# Design review: a nanobody against a halobacterial output domain-containing protein

The target is the halobacterial output domain-containing protein from Halosimplex pelagicum, possibly one domain of it.

Target: MDGLSQECVAVRRTYDSTATNPSIAVLEALADIKNKRPEELSGPNQPRLYDKVDTDALDQLLTDSEDLTVSFQFEQYRIRVTERELTVTLE
Starting binder, a nanobody: QVQLVESGGGLVQPGGRLRLSCAASGFTLRNAEVQWYRQSPGTERELVAAIIVEYGIPDYGDSVKGRFTISRDNAKTTVYLEMNSLKPEDTATYYCSARWGGRRYWGRGTQVTVSS

Folding the sequences together gives this model.
Amino acid sequence: MDGLSQECVAVRRTYDSTATNPSIAVLEALADIKNKRPEELSGPNQPRLYDKVDTDALDQLLTDSEDLTVSFQFEQYRIRVTERELTVTLE
Amino acid sequence: QVQLVESGGGLVQPGGRLRLSCAASGFTLRNAEVQWYRQSPGTERELVAAIIVEYGIPDYGDSVKGRFTISRDNAKTTVYLEMNSLKPEDTATYYCSARWGGRRYWGRGTQVTVSS
Repeated sequence: MDGLSQECVAVRRTYDSTATNPSIAVLEALADIKNKRPEELSGPNQPRLYDKVDTDALDQLLTDSEDLTVSFQFEQYRIRVTERELTVTLE
Repeated sequence: QVQLVESGGGLVQPGGRLRLSCAASGFTLRNAEVQWYRQSPGTERELVAAIIVEYGIPDYGDSVKGRFTISRDNAKTTVYLEMNSLKPEDTATYYCSARWGGRRYWGRGTQVTVSS
């Protein structure tokens, strides 16, 4: 048994936070993991990222700092995001 | 240079309709999330609606759900707020806002007054 076996990296990618808001980059990564288009994640029967996380606050923090990592849970995923990199892990 | 310009505000009767526009000057909003906020005197500003412009994904504040619709044009350079079934409590200054290039930009606001 490995306690960290609960942590399986589904996506690791870089992005440019001056070109794409961090919250949108996270949305795109979640869509890719689910093999869906981003607009398919916002239906009435699905939890939305925007309902669970203050995305404006997330975007402001990460675009104002180069040394900040924000970590939060969404569904079965642990999301870690900086101004240039994001990682989505299964927990 | 990023500039946001609102238009379409005015005086309207209760139950009436208005359509607000928010245009970006000199570029497309394709990579942005655009929000409409409103503020009445003596209150904090309130998020009314938002749209992820590239994907057309909308979000609405509880007080306007079912009455307001946010959208964008095919070129993704203008965002609209269609306001139906207007009530006196919708009276406010409405501001367009967008986060682009790591910064938040605000328009100057347009007044909406709902009065008999």

The structures and the effect of every sequence change are computed with a prediction model, not measured. Residues are numbered sequentially along each chain as shown.

Round 1. The mutations are Glu33→Leu in CDR1 and Gly101→Ala in CDR3. In the parent, Glu33 sits near the target's Asp59, a pairing of like charges, while Gly101 only grazes the target's Thr18. Binding of this binder to the target, given Glu33→Leu and Gly101→Ala, is predicted to drop. The variant's pose is too uncertain to show new contacts, so nothing explains why removing an apparently unfavorable charge fails to help. The two effects cannot be separated, and the parent stands.

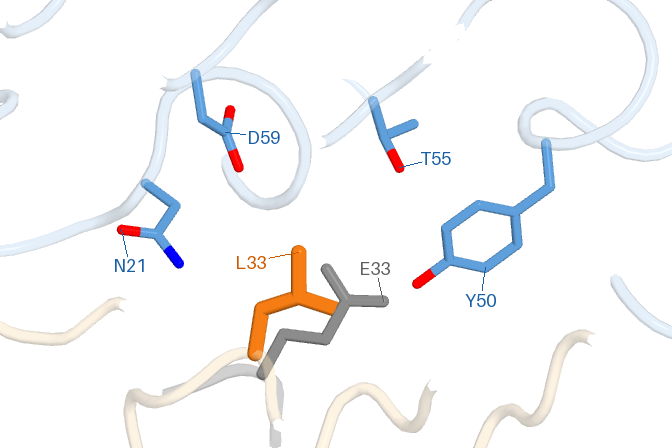
Close-up of Glu33→Leu, with the old side chain in gray, the new one in orange and the target's Asn21, Tyr50, Thr55 and Asp59 in blue. Each close-up shows one of several predicted models, with close polar atoms joined by dashes; the discussion ignores those that don't recur across predictions.

Round 2. The mutations are Tyr55→Leu in CDR2 and Arg104→Asn in CDR3. Tyr55 hydrogen-bonds to the target's Glu28 and lies against Glu28, Pro38 and Glu39; Arg104 forms a salt bridge with the target's Asp56. The Tyr55→Leu, Arg104→Asn variant's engagement with the target likely fades, and by a large margin. No reliable pose remains to inspect. Leucine cannot hydrogen-bond through its side chain and asparagine carries no charge, so both old polar contacts are probably lost, though their shares are unknown. The parent stands.

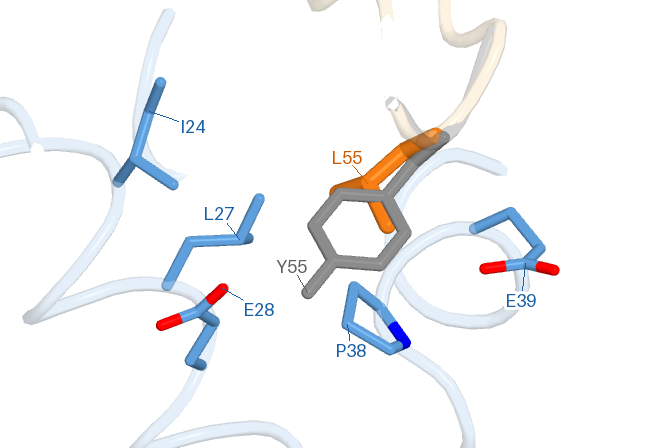
Close-up of Tyr55→Leu, laid onto the earlier design's pose, with the target's Ile24, Leu27, Glu28, Pro38 and Glu39.

Round 3. The mutations are Asn31→Arg in CDR1 and Asp59→Tyr in CDR2. Asn31 makes only slight contact with the target's Ala19 and Ile24. The binder's Asp59 has a salt bridge with the target's Arg48 but also sits near Asp51, a like charge. Relative to the parent, Asn31→Arg with Asp59→Tyr is predicted to make the binder a better binder of the target. Arg31 now hydrogen-bonds to Thr20 and forms a salt bridge with Glu28, while Tyr59 makes only light contact with Arg48. The new positive charge opposite Glu28 may outweigh the lost salt bridge, but the pair was tested together. Both mutations are carried forward.

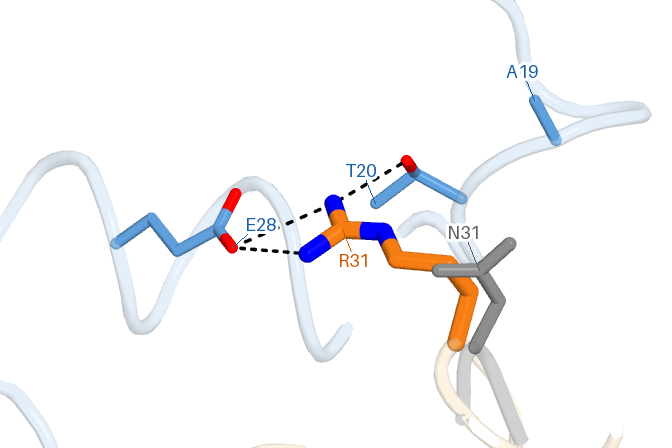
Close-up of Asn31→Arg, with the target's Ala19, Thr20 and Glu28.

Round 4. The mutations are Arg99→Lys and Gly102→Leu, both in CDR3. Arg99 forms a salt bridge with the target's Asp56 and lies against Asp59 and Gln60; Gly102 makes slight contact with Thr63 and Asp64. The complex between the target and the Arg99→Lys, Gly102→Leu variant is predicted to bind more tightly than the parent. Lys99 pairs with both Asp56 and Asp59, and its backbone hydrogen-bonds to Asn21. Leu102 rests against Ser17, Pro22 and Thr63, with a backbone-to-backbone hydrogen bond to Ser17. The added nonpolar surface of leucine plausibly contributes, but neither mutation can be credited alone. Both join the parent.

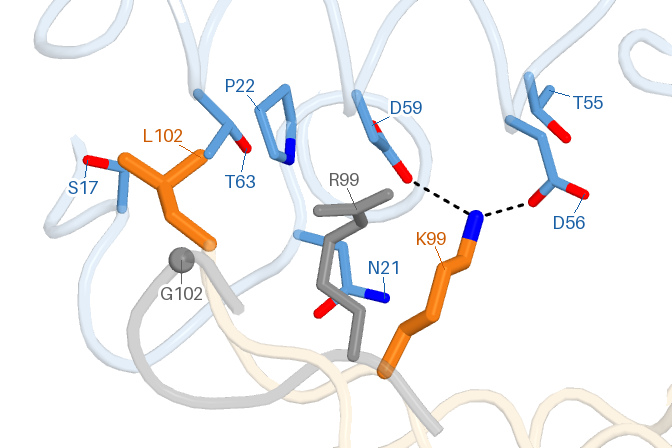
Close-up of Arg99→Lys and Gly102→Leu, with the target's Ser17, Asn21, Pro22, Thr55, Asp56, Asp59 and Thr63.

Round 5. The mutation is Lys99→Asn in CDR3. Lys99 holds salt bridges with the target's Asp56 and Asp59, and its backbone hydrogen-bonds to Asn21. Due to Lys99→Asn, the interaction is predicted to be severely undermined. The model no longer settles on a trustworthy pose. Asparagine is neutral, so the likely reason is the loss of a positive charge facing two acids. This mutation was tested alone, so the result belongs to it. The parent keeps Lys99.

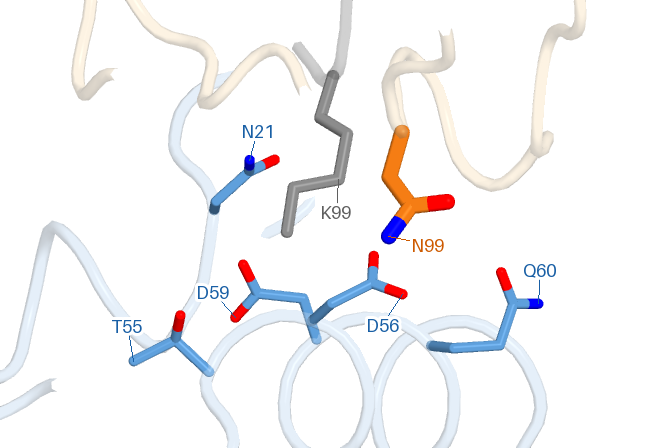
Close-up of Lys99→Asn, with the target's Asn21, Thr55, Asp56, Asp59 and Gln60.

Round 6. The mutation is Tyr55→Phe in CDR2. Tyr55 hydrogen-bonds to the target's Glu28 and rests on Glu28 and Pro38. The binder with Tyr55→Phe is predicted to underperform the parent. Phe55 still lies against Glu28 and Pro38, but the hydrogen bond is gone. Since the two side chains differ only by a hydroxyl, its loss is the likely cause. The parent keeps Tyr55.

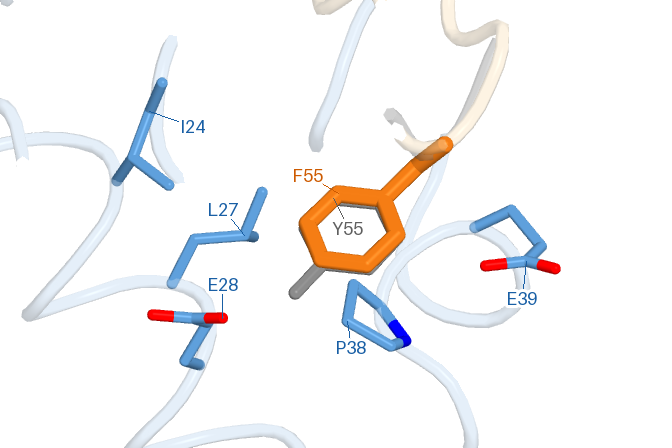
Close-up of Tyr55→Phe, with the target's Ile24, Leu27, Glu28, Pro38 and Glu39.

Round 7. The mutation is Pro58→Ser in CDR2. Pro58 meets the target through its backbone, which hydrogen-bonds to Arg48. Binding of this binder to the target, given Pro58→Ser, is predicted to rise. Ser58 keeps that same backbone hydrogen bond, and elsewhere Trp100 loses its hydrogen bond to the backbone of the target's Ala19. The listed contacts therefore do not explain the gain. Ser58 is carried forward.

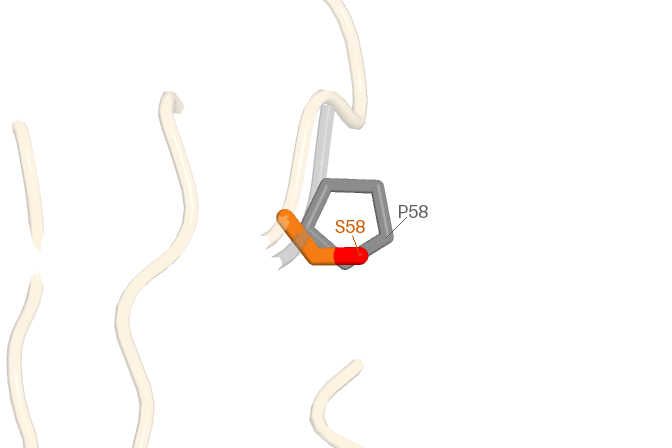
Close-up of Pro58→Ser, where no target residue is close enough to be drawn.

Round 8. The mutations are Arg31→Pro in CDR1 and Ser58→Asn in CDR2. Arg31 hydrogen-bonds to the target's Thr20 and forms a salt bridge with Glu28; Ser58 hydrogen-bonds to Arg48 through its backbone. The Arg31→Pro, Ser58→Asn variant's engagement with the target likely fades, and heavily. Its contacts cannot be read with confidence. Proline has no charge to offer Glu28, which is a probable part of the loss, but the contribution of Asn58 is unresolved. The parent stands.

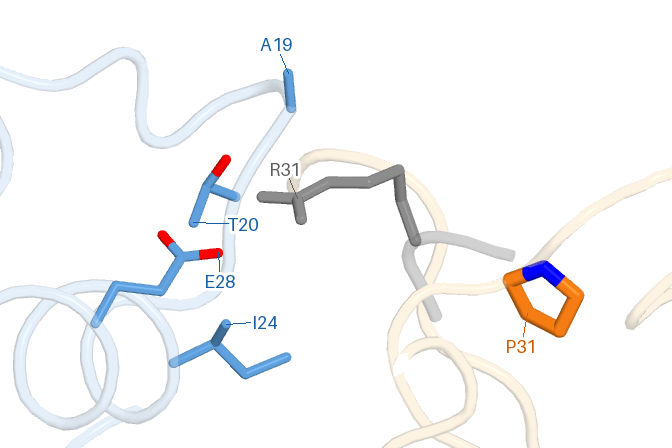
Close-up of Arg31→Pro, laid onto the earlier design's pose, with the target's Ala19, Thr20, Ile24 and Glu28.

Round 9. The mutations are Arg31→Ser in CDR1 and Ile57→Leu in CDR2. Arg31 has the contacts with Thr20 and Glu28 described above; Ile57 lies against the target's Pro38, Glu39 and Tyr50. Relative to the parent, Arg31→Ser with Ile57→Leu is predicted to make the binder a poorer binder of the target. Ser31 only skims Ala19, Asn21 and Ile24, while Leu57 shifts to Glu39, Ser42 and Pro47. Losing the charge opposite Glu28 is a likely factor, with the share of Leu57 unknown. The parent stands.

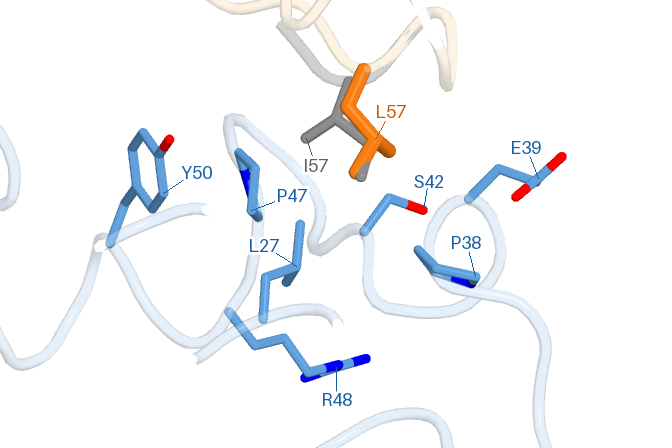
Close-up of Ile57→Leu, with the target's Leu27, Pro38, Glu39, Ser42, Pro47, Arg48 and Tyr50.

Round 10. The mutations are Ile52→Val in CDR2 and Gly101→Leu in CDR3. Ile52 lies against the target's Ile24 and Tyr50; the backbone of Gly101 hydrogen-bonds to Asn21. The complex between the target and the Ile52→Val, Gly101→Leu variant is predicted to bind far less tightly than the parent. Val52 keeps Ile24 but not Tyr50, as might be expected of a smaller side chain. Leu101 covers Thr18 and Ala19 but gives up its bond to Asn21, and Gln35 loses one to Asp56. Which mutation costs more is unclear. The parent stands.

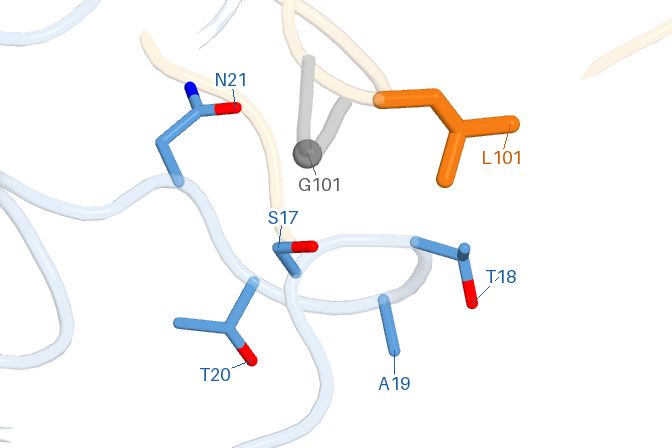
Close-up of Gly101→Leu, with the target's Ser17, Thr18, Ala19, Thr20 and Asn21.

Round 11. The mutations are Glu33→Asp in CDR1 and Ile52→Glu in CDR2. Glu33 sits near two like charges, the target's Asp56 and Asp59; Ile52 lies against Ile24 and Tyr50. Due to Glu33→Asp and Ile52→Glu, the interaction is predicted to be severely undermined. No dependable pose results. A charged side chain is a poor match for nonpolar Ile24, which may explain much of this, but the shorter acid at position 33 was not tested separately. The parent stands.

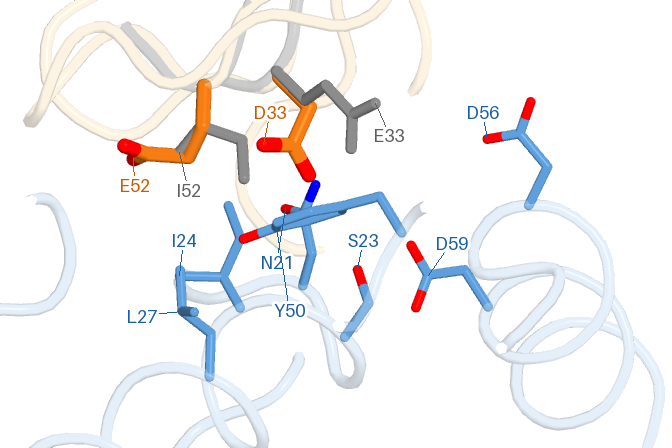
Close-up of Glu33→Asp and Ile52→Glu, laid onto the earlier design's pose, with the target's Asn21, Ser23, Ile24, Leu27, Tyr50, Asp56 and Asp59.

Round 12. The mutations are Leu29→Phe in CDR1 and Trp100→His in CDR3. Leu29 has no steady contact with the target, and Trp100 only lightly meets Thr18 and Asn21. The binder with Leu29→Phe and Trp100→His is predicted to outbind the parent. Phe29 still has no steady target contact. His100 lies against Ala19 and hydrogen-bonds to its backbone, a polar contact that may favor histidine here. Any effect of Phe29 would have to be indirect and cannot be ruled out. Both mutations are carried forward.

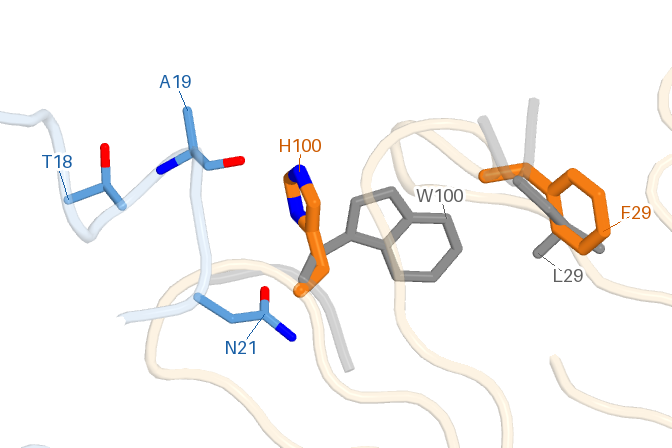
Close-up of Trp100→His and Leu29→Phe, with the target's Thr18, Ala19 and Asn21.

Round 13. The mutations are Glu33→Phe and Gln35→His, both in CDR1. Glu33 sits near the target's Asp56 and Asp59, and Gln35 hydrogen-bonds to Asp56. Binding of this binder to the target, given Glu33→Phe and Gln35→His, is predicted to drop sharply. Phe33 gains contact with Tyr50, but His35 scarcely meets Asp56, and Lys99 loses both its salt bridges. Those lost charge pairs are the likeliest reason, though either mutation could be behind them. The parent stands.

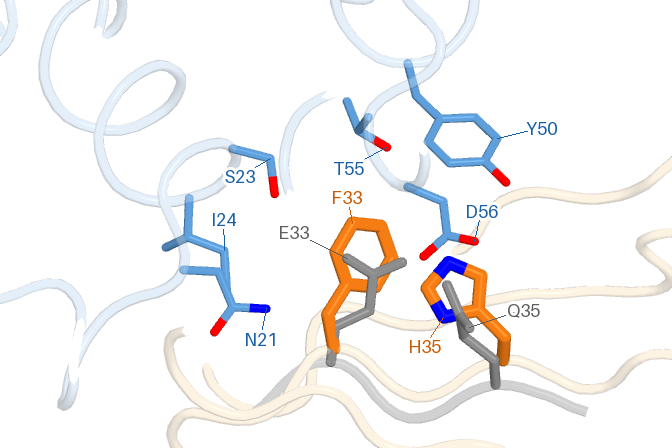
Close-up of Glu33→Phe and Gln35→His, with the target's Asn21, Ser23, Ile24, Tyr50, Thr55 and Asp56.

Round 14. The mutations are Glu33→Arg in CDR1 and Ile57→Phe in CDR2. Glu33 is again the acid near Asp56 and Asp59, and Ile57 lies against the target's Pro38 and Glu39. The Glu33→Arg, Ile57→Phe variant's engagement with the target likely fades, by a large margin. With no confident placement, the contacts cannot say why, even though arginine would seem suited to two nearby acids. The bulkier Phe57 may be at fault instead. The parent stands.

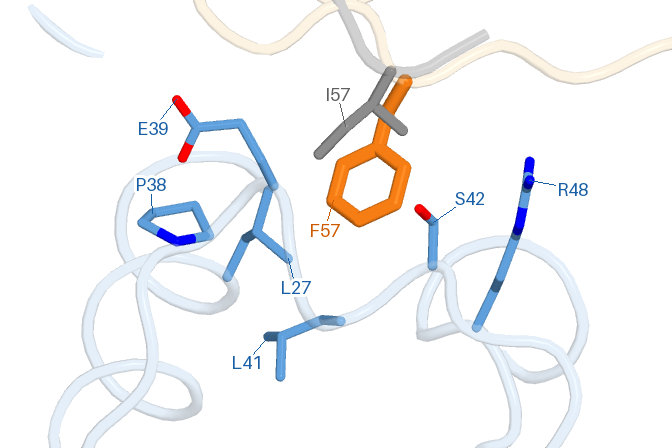
Close-up of Ile57→Phe, with the target's Leu27, Pro38, Glu39, Leu41, Ser42 and Arg48.

Round 15. The mutations are Leu102→Gly and Arg104→Gln, both in CDR3. Leu102 lies against the target's Ser17, Pro22 and Leu62, with backbone hydrogen bonds to Ser17 and Thr63; Arg104 forms a salt bridge with Asp56. Relative to the parent, Leu102→Gly with Arg104→Gln is predicted to make the binder a far poorer binder of the target. Gly102 hardly meets Ser17 and Thr63, and Gln104 has no steady contact. His100 and Gly101 also lose their hydrogen bonds. Missing nonpolar surface and missing charge are both plausible causes. The parent stands.

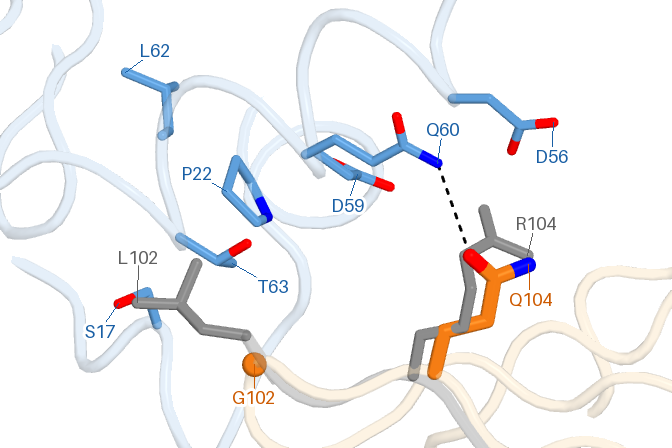
Close-up of Leu102→Gly and Arg104→Gln, with the target's Ser17, Pro22, Asp56, Asp59, Gln60, Leu62 and Thr63.

Round 16. The mutation is Glu33→Ile in CDR1. Glu33 remains close to the like-charged Asp56 and Asp59. The complex between the target and the Glu33→Ile variant is predicted to bind less tightly than the parent. Ile33 gains contact with the target's Ile24, and Tyr55 gains contact with Leu27, so the contacts do not explain the loss. Tested alone, the mutation does show that the model favors glutamate over isoleucine here. The parent keeps Glu33.

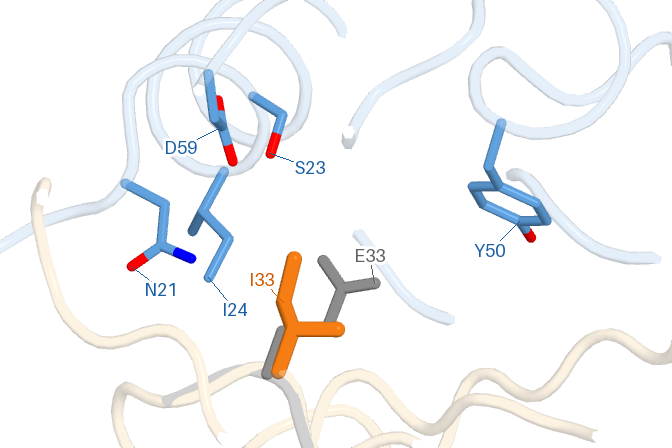
Close-up of Glu33→Ile, with the target's Asn21, Ser23, Ile24, Tyr50 and Asp59.

The overall best is the design from round 12, carrying Phe29, Arg31, Ser58, Tyr59, Lys99, His100 and Leu102. It is predicted to bind far better than the starting binder.

Final design: QVQLVESGGGLVQPGGRLRLSCAASGFTFRRAEVQWYRQSPGTERELVAAIIVEYGISYYGDSVKGRFTISRDNAKTTVYLEMNSLKPEDTATYYCSAKHGLRRYWGRGTQVTVSS

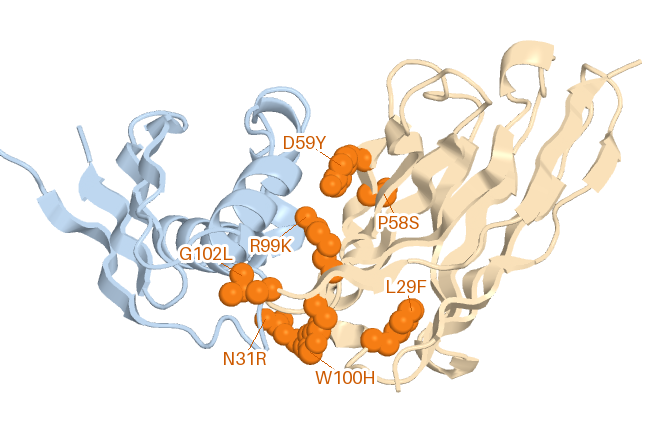
The whole final complex, with the target in pale blue, the binder in pale orange and the side chains that differ from the start as orange spheres.

What this target wants from a binder, as far as the predictions show, is positive charge facing its acids. Lysine at position 99, opposite Asp56 and Asp59, has the clearest support, since asparagine fails there on its own. Arginine at 104, opposite Asp56, and at 31, opposite Glu28, is also favored, though every test of those positions came with a second mutation.

Position 55 favors tyrosine, which combines an aromatic ring with a hydrogen bond to Glu28; phenylalanine alone is predicted to be worse. Nonpolar side chains suit 102, beside Pro22 and Leu62, and 52, beside Ile24 and Tyr50. Isoleucine is the safer choice at 57. These three lessons rest on paired mutations, as does the preference for histidine at 100 and for glycine at 101. Serine at 58 is favored over proline on its own evidence, without a visible reason.

The main caution is position 33. Its glutamate looks misplaced beside two acids, yet every replacement tried is predicted to be worse, including isoleucine alone. The predictions favor leaving it in place, and avoiding changes that neutralize the positive charges, put charge at 52 or strip the nonpolar side chain from 102.